Engineer: The target is molybdopterin adenylyltransferase from Brachyspira: MRILVITVSDRAYKGIYQDKSGEIIIKTLEEELKDKIINKIIIPDEYDIILNTLENNKDKFDIIITTGGTGLSQRDVTPEATMEFCKKEVRGVSDYLRQESMKETIFASLSRGYAGINDNVFVVNFPGSEKAAKYCTKLIVPLLEHIIAMIKGEGH

The starting minibinder is: QDDWDEIKSPEAVKRAVKNLLTQTTSPELRIYQKKMLEVLKKRLPPEEYEEVAREYEERVRKYDEENQ

Analyst: None of these binders has been made or tested; every structure and binding effect is a computed prediction.

Engineer: What does p.Ala12Asp do in the binder's first helix?

Analyst: It ranks far lower. Ala12 grazes the target's Lys14, Gly15 and Ile16, whereas the aspartate design has no reliable placement. A larger, charged side chain may fit poorly so near the target's backbone.

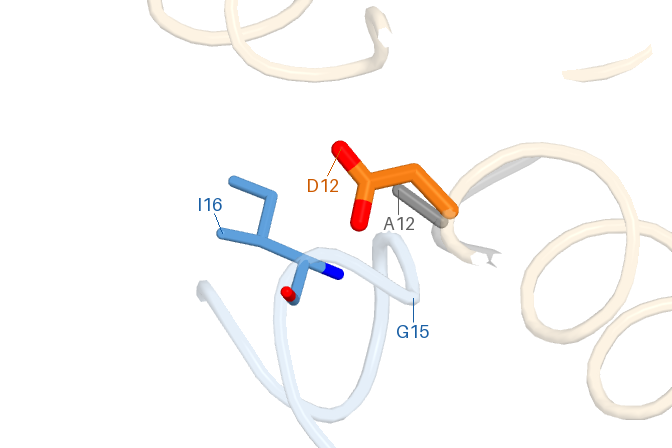
Replacement p.Ala12Asp beside target Gly15 and Ile16, with the old side chain gray, the new one orange and target residues blue. Here and below, any dashes link polar atoms that lie close in one sampled model; the text follows the consensus of the predictions, so the two can differ.

Engineer: How about p.Arg15Asn with p.Leu29Gln?

Analyst: Predicted binding is reduced. Arg15, in the first helix, hydrogen-bonds to the backbone of target Gly15 and Ile16 and lies against Tyr17 and Gln18. Leu29, in the second, rests on target Pro44 and Ile49. The variant's position is uncertain, and either lost reach or lost hydrophobic contact could be responsible.

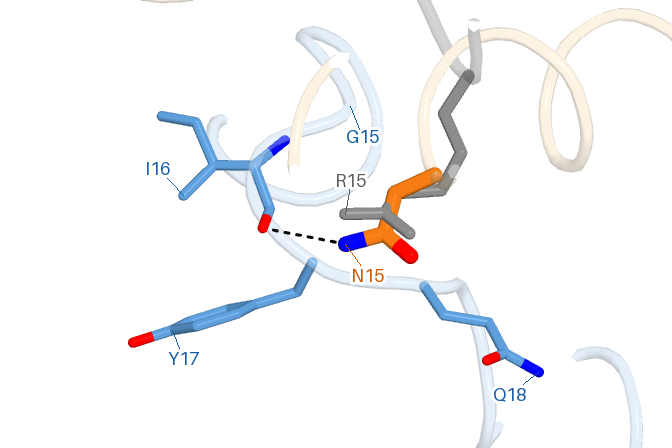
Replacement p.Arg15Asn with target Gly15, Ile16, Tyr17 and Gln18.

Engineer: And p.Ala12Gly?

Analyst: That ranks lower than the baseline. Of alanine's light contacts, glycine keeps only the one with target Gly15. The methyl group probably supplies a little packing and steadies the helix.

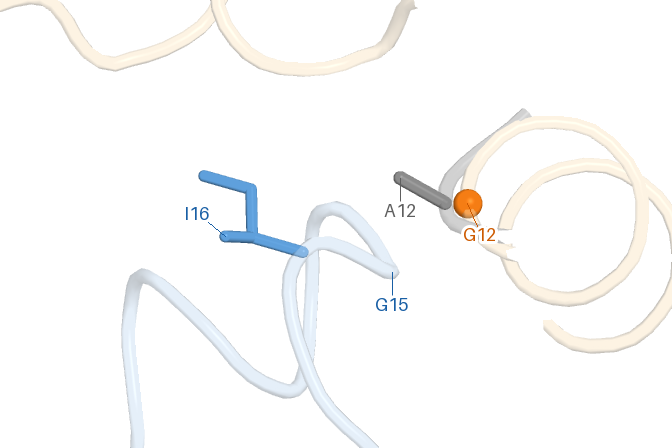
Replacement p.Ala12Gly near target Gly15 and Ile16.

Engineer: What happens with p.Ser26Leu, in the loop before the second helix?

Analyst: It is predicted to destabilize the complex greatly. Ser26 has no consistent target contact, so lost contacts cannot explain why the variant docks unreliably. Serine may help start the helix, a job leucine does poorly.

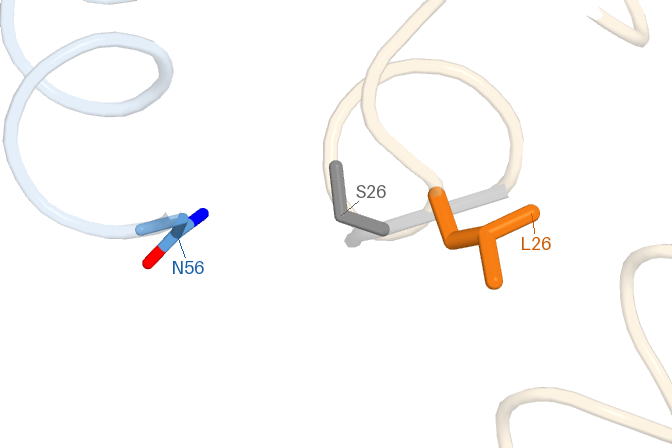
Replacement p.Ser26Leu near target Asn56, overlaid on the baseline's pose.

Engineer: Suppose we combine the loop replacements p.Glu6Trp and p.Gln23Ile.

Analyst: The design ranks much lower. Glu6 forms a salt bridge with target Arg11 and touches Ile16; Gln23 meets target Tyr13 and hydrogen-bonds to the Ile42 backbone. Neither new side chain can reproduce those polar interactions, but without a dependable pose their effects cannot be separated.

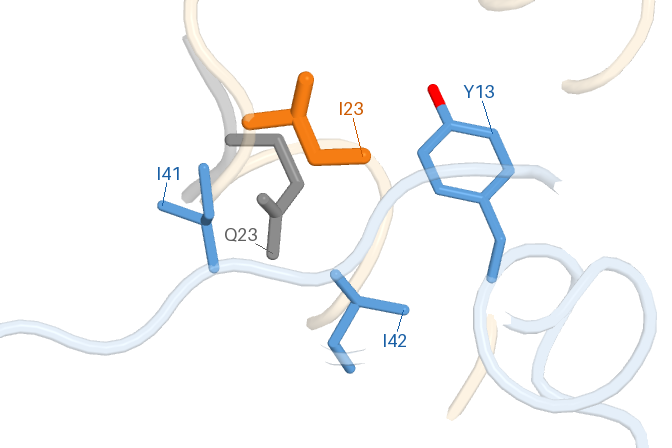
Replacement p.Gln23Ile with target Tyr13, Ile41 and Ile42, overlaid on the baseline's pose.

Engineer: What about p.Met36Asp in the second helix?

Analyst: Predicted binding is sharply reduced. Met36 lies against target Tyr13 and Lys14, and the aspartate design finds no convincing fit. Despite the nearby lysine, this spot seems to need a long, nonpolar side chain more than a negative charge.

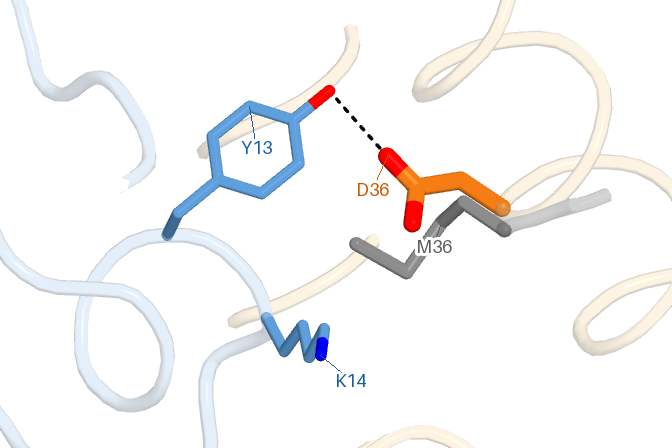
Replacement p.Met36Asp with target Tyr13 and Lys14.

Engineer: How does p.Glu28Pro fare, near the start of that helix?

Analyst: It ranks higher and becomes the baseline. Glu28 touches target Ile49 and Asn52, while proline keeps only Asn52, so added contact is not the explanation. Proline often suits a helix's first turn, and it also removes a negative charge near target Asp48; either might help.

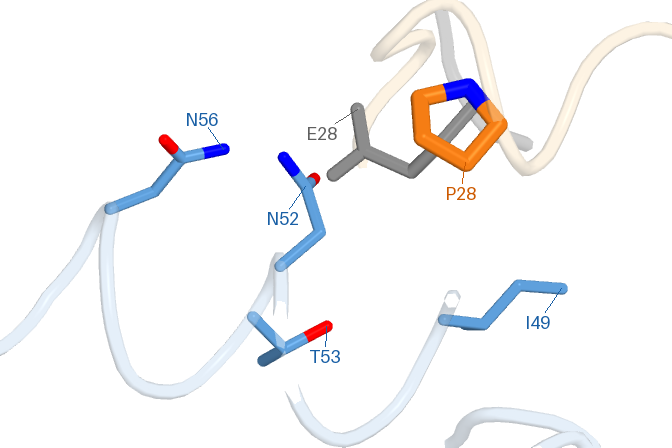
Replacement p.Glu28Pro with target Ile49, Asn52, Thr53 and Asn56.

Engineer: What follows from p.Gln33Phe, further along the helix?

Analyst: A large drop in rank. Gln33 hydrogen-bonds to target Tyr13, and with phenylalanine the binder has no clear placement. The ring cannot make that bond and may crowd the tyrosine.

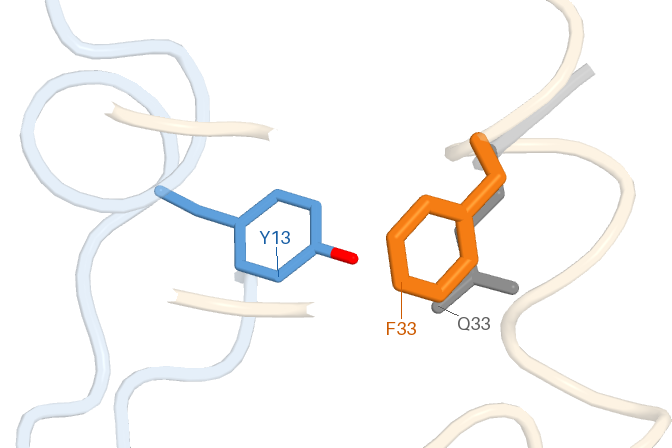
Replacement p.Gln33Phe beside target Tyr13, overlaid on the baseline's pose.

Engineer: And p.Arg15His by itself?

Analyst: It is predicted to destabilize the complex severely. Arginine's bonds to the backbone of target Gly15 and Ile16 give way to an uncertain docking. Histidine is shorter and mostly neutral, so it probably cannot reach and engage that loop's carbonyls.

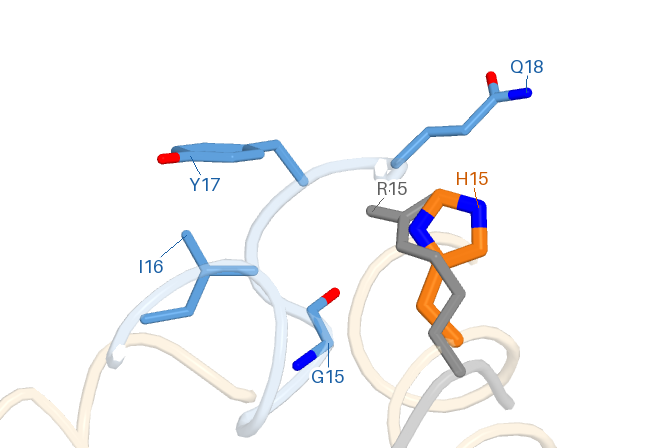
Replacement p.Arg15His with target Gly15, Ile16, Tyr17 and Gln18.

Engineer: What do p.Asn19Tyr and p.Tyr32Ala do together?

Analyst: They rank far below the baseline, with no settled pose. Asn19, in the first helix, hydrogen-bonds to the backbone of target Ala12 and Tyr13. Tyr32, in the second, bonds to target Asp10 and nestles against Tyr13, Lys14 and Pro44. Crowding at the first site or a cavity at the second could account for it.

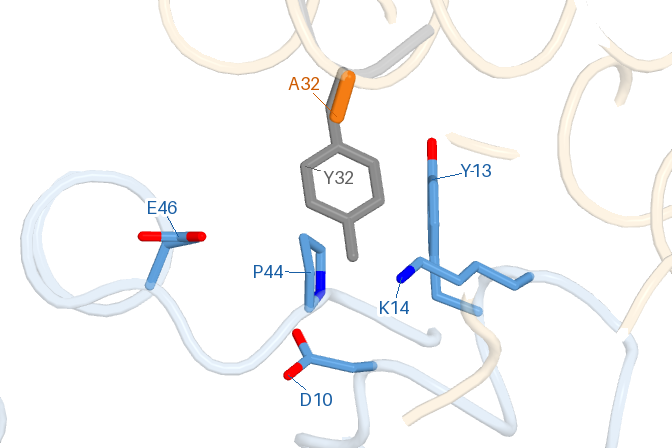
Replacement p.Tyr32Ala with target Asp10, Tyr13, Lys14, Pro44 and Glu46, overlaid on the baseline's pose.

Engineer: How about p.Ala16Phe in the first helix?

Analyst: Predicted binding is greatly reduced. Ala16 just brushes target Lys14 and Gly15, and the phenylalanine design cannot be placed with confidence. Such light contact may reflect a narrow gap with no room for a ring.

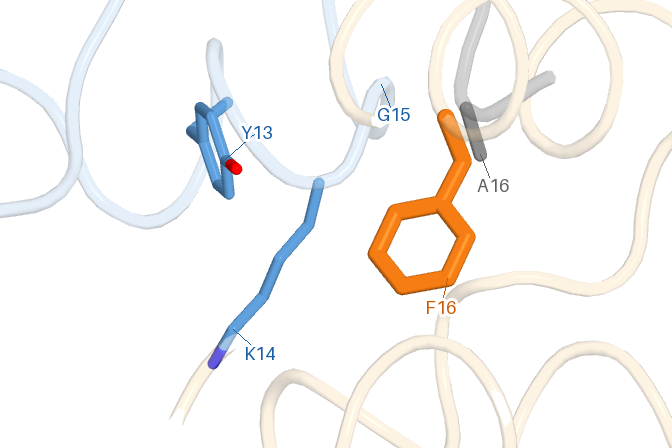
Replacement p.Ala16Phe with target Tyr13, Lys14 and Gly15.

Engineer: What comes of p.Gln23Ser?

Analyst: Predicted binding is improved, and serine joins Pro28 in the baseline. Glutamine touches target Tyr13, Ile41 and Ile42, bonding to the Ile42 backbone. Serine gives up the isoleucines but stays against Tyr13 and hydrogen-bonds to it, while binder Asn19 gains packing there too. The smaller side chain may let the binder close around the tyrosine.

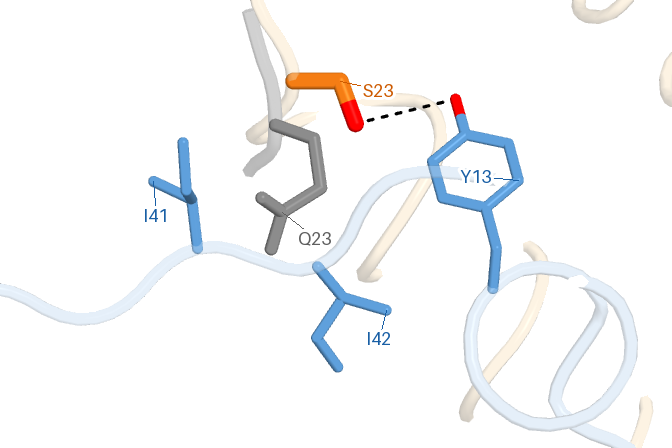
Replacement p.Gln23Ser with target Tyr13, Ile41 and Ile42.

Engineer: And p.Glu6Asp with p.Ala16Asp?

Analyst: That design ranks far lower and docks ambiguously. Shortening Glu6 could strain its salt bridge to target Arg11, while Asp16 puts a charge where alanine skims target Tyr13, Lys14 and Gly15. Either could be the cause.

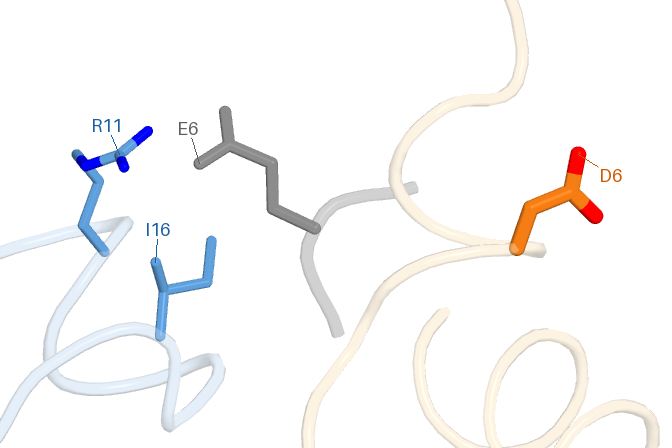
Replacement p.Glu6Asp with target Arg11 and Ile16, overlaid on the baseline's pose.

Engineer: What if p.Arg15Trp accompanies p.Pro28Gly?

Analyst: The pair is predicted to destabilize the complex strongly, leaving its arrangement unclear. Tryptophan is unlikely to mimic arginine's bonds to the backbone of target Gly15 and Ile16. Glycine lacks both proline's rigidity and the ring that touches target Asn52, so it may contribute as well.

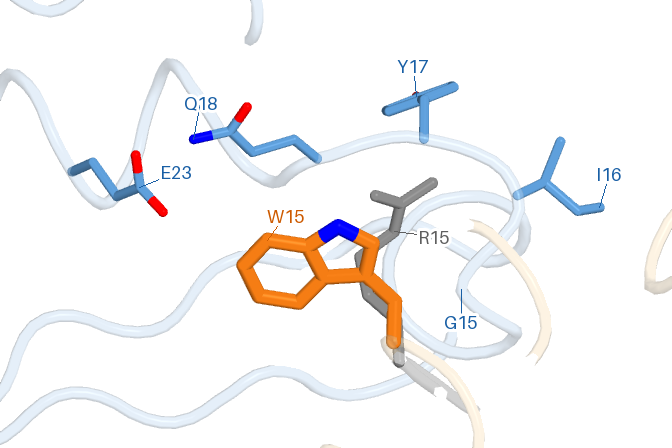
Replacement p.Arg15Trp with target Gly15, Ile16, Tyr17, Gln18 and Glu23.

Engineer: Where does p.Ser23Asn land?

Analyst: It ranks lower. Asparagine trades serine's hold on target Tyr13 for glutamine-like contacts with Ile41 and Ile42, including the backbone bond. Binder Asn19 also loses its Tyr13 packing, and binder Tyr32 its bond to target Asp10. This suggests that engaging the tyrosine is worth more here than reaching the isoleucines.

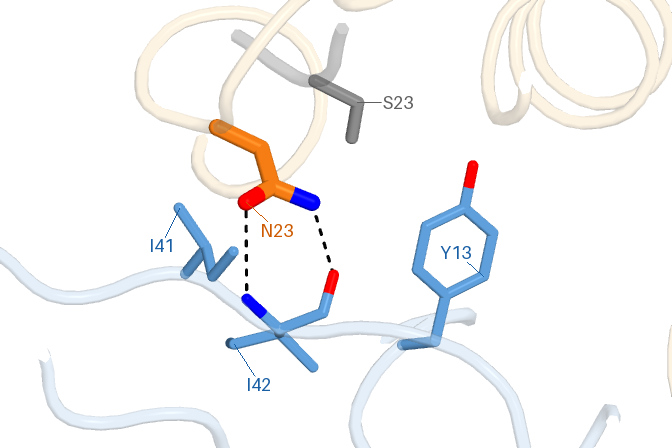
Replacement p.Ser23Asn with target Tyr13, Ile41 and Ile42.

Engineer: How do p.Leu29Trp and p.Gln33Lys do?

Analyst: Predicted binding is essentially unchanged, so the baseline stays. Tryptophan adds target Tyr13 and Ile43 to leucine's Pro44 and Ile49. Lys33 only grazes Tyr13, as Gln33 does in this baseline. Binder Asn19 gains a backbone bond to target Tyr13, and binder Pro28 reaches target Asp48. However, the binder loses Arg15's bond to target Ile16, Ser23's packing on Tyr13 and Tyr32's bond to Asp10. Gains and losses may cancel.

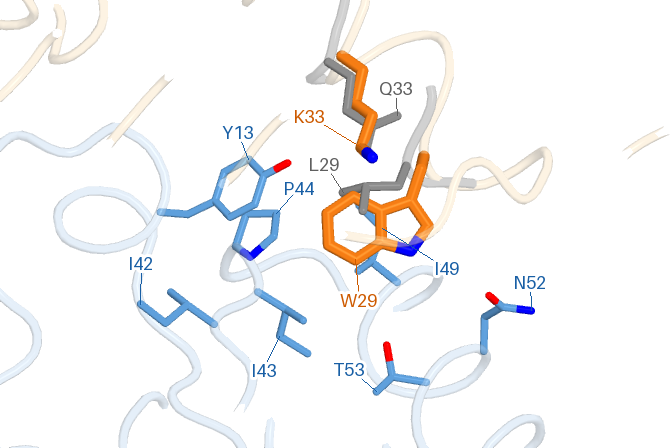
Replacements p.Leu29Trp and p.Gln33Lys with target Tyr13, Ile42, Ile43, Pro44, Ile49, Asn52 and Thr53.

Engineer: What about p.Ile31Pro in the second helix, with p.Asp64Glu in the third?

Analyst: The design ranks higher, and both are carried forward. Neither position touches the target consistently, before or after, so contacts do not explain the gain. A change in the binder's own shape is possible, but neither replacement can be credited alone.

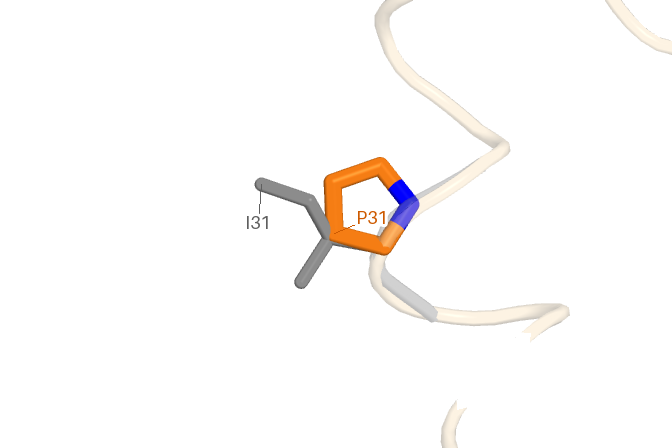
Replacement p.Ile31Pro, with no target residue near enough to show.

Engineer: And p.Tyr32Asn?

Analyst: Predicted binding is drastically reduced, with no trustworthy pose. Tyr32 bonds to target Asp10 and contacts Tyr13, Lys14, Pro44 and Glu46. Asparagine can hydrogen-bond, but it is probably too short to reach the aspartate or fill the ring's space.

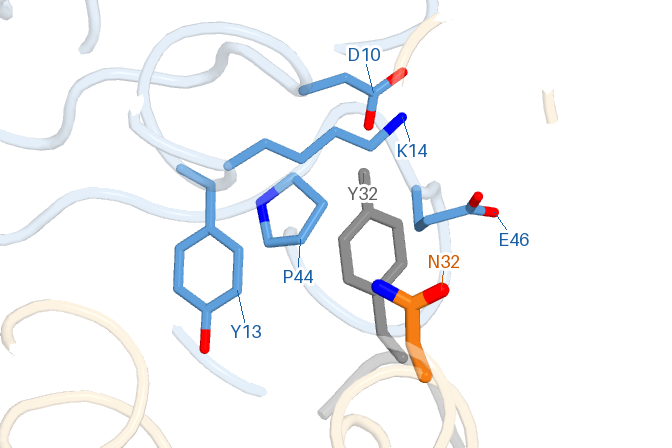
Replacement p.Tyr32Asn with target Asp10, Tyr13, Lys14, Pro44 and Glu46, overlaid on the baseline's pose.

Engineer: What does p.Leu29Tyr do?

Analyst: It is predicted to stabilize the complex and becomes the baseline. Leucine rests on target Pro44 and Ile49; tyrosine keeps Ile49, exchanges Pro44 for Ile43 and hydrogen-bonds to Thr53. A ring tipped with a hydroxyl seems well matched to this hydrophobic patch with a polar edge.

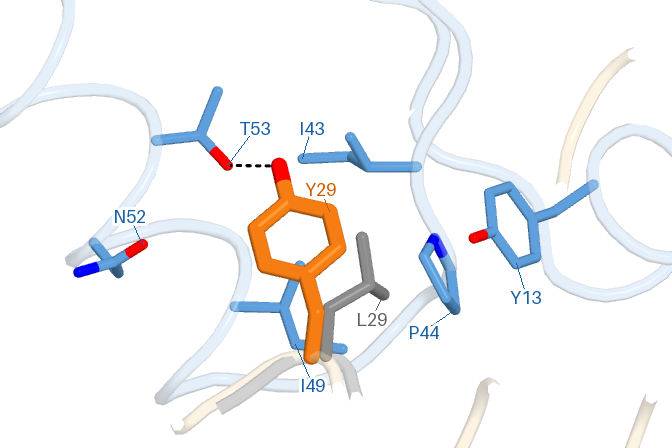
Replacement p.Leu29Tyr with target Tyr13, Ile43, Pro44, Ile49, Asn52 and Thr53.

Engineer: Which design is best overall?

Analyst: The one carrying p.Gln23Ser, p.Glu28Pro, p.Leu29Tyr, p.Ile31Pro and p.Asp64Glu. It ranks far above the start, and its interface is predicted with confidence.

Its sequence is: QDDWDEIKSPEAVKRAVKNLLTSTTSPPYRPYQKKMLEVLKKRLPPEEYEEVAREYEERVRKYEEENQ

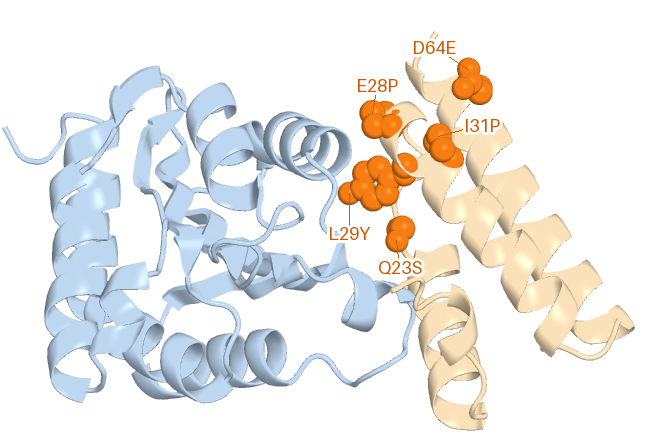
The whole final complex, with the target pale blue, the binder pale orange and side chains that differ from the start as orange spheres.

Engineer: So what does this target want from a binder?

Analyst: The predictions favor a close fit around target Tyr13 and Lys14 and the loop that follows. On the binder, that means long, charged Arg15 for the loop's backbone, small polar Ser23 for Tyr13, aromatic Tyr32 reaching Asp10, and nonpolar Met36. Binder Asn19 adds backbone bonds, while Asp3 and Glu6 pair with target Arg11, and Trp4 and Ile7 cover target Lys14, though none of these is varied alone.

Along the target's neighboring helix, they favor binder Pro28 against Asp48 and Asn52, Ser26 bonding to Asn52, and Tyr29 spanning Ile49 and Thr53. They argue against aspartate or glycine at binder position 12, bulky hydrophobic groups at 16, 26 and 33, and shorter polar side chains in place of Arg15, Tyr32 or Met36.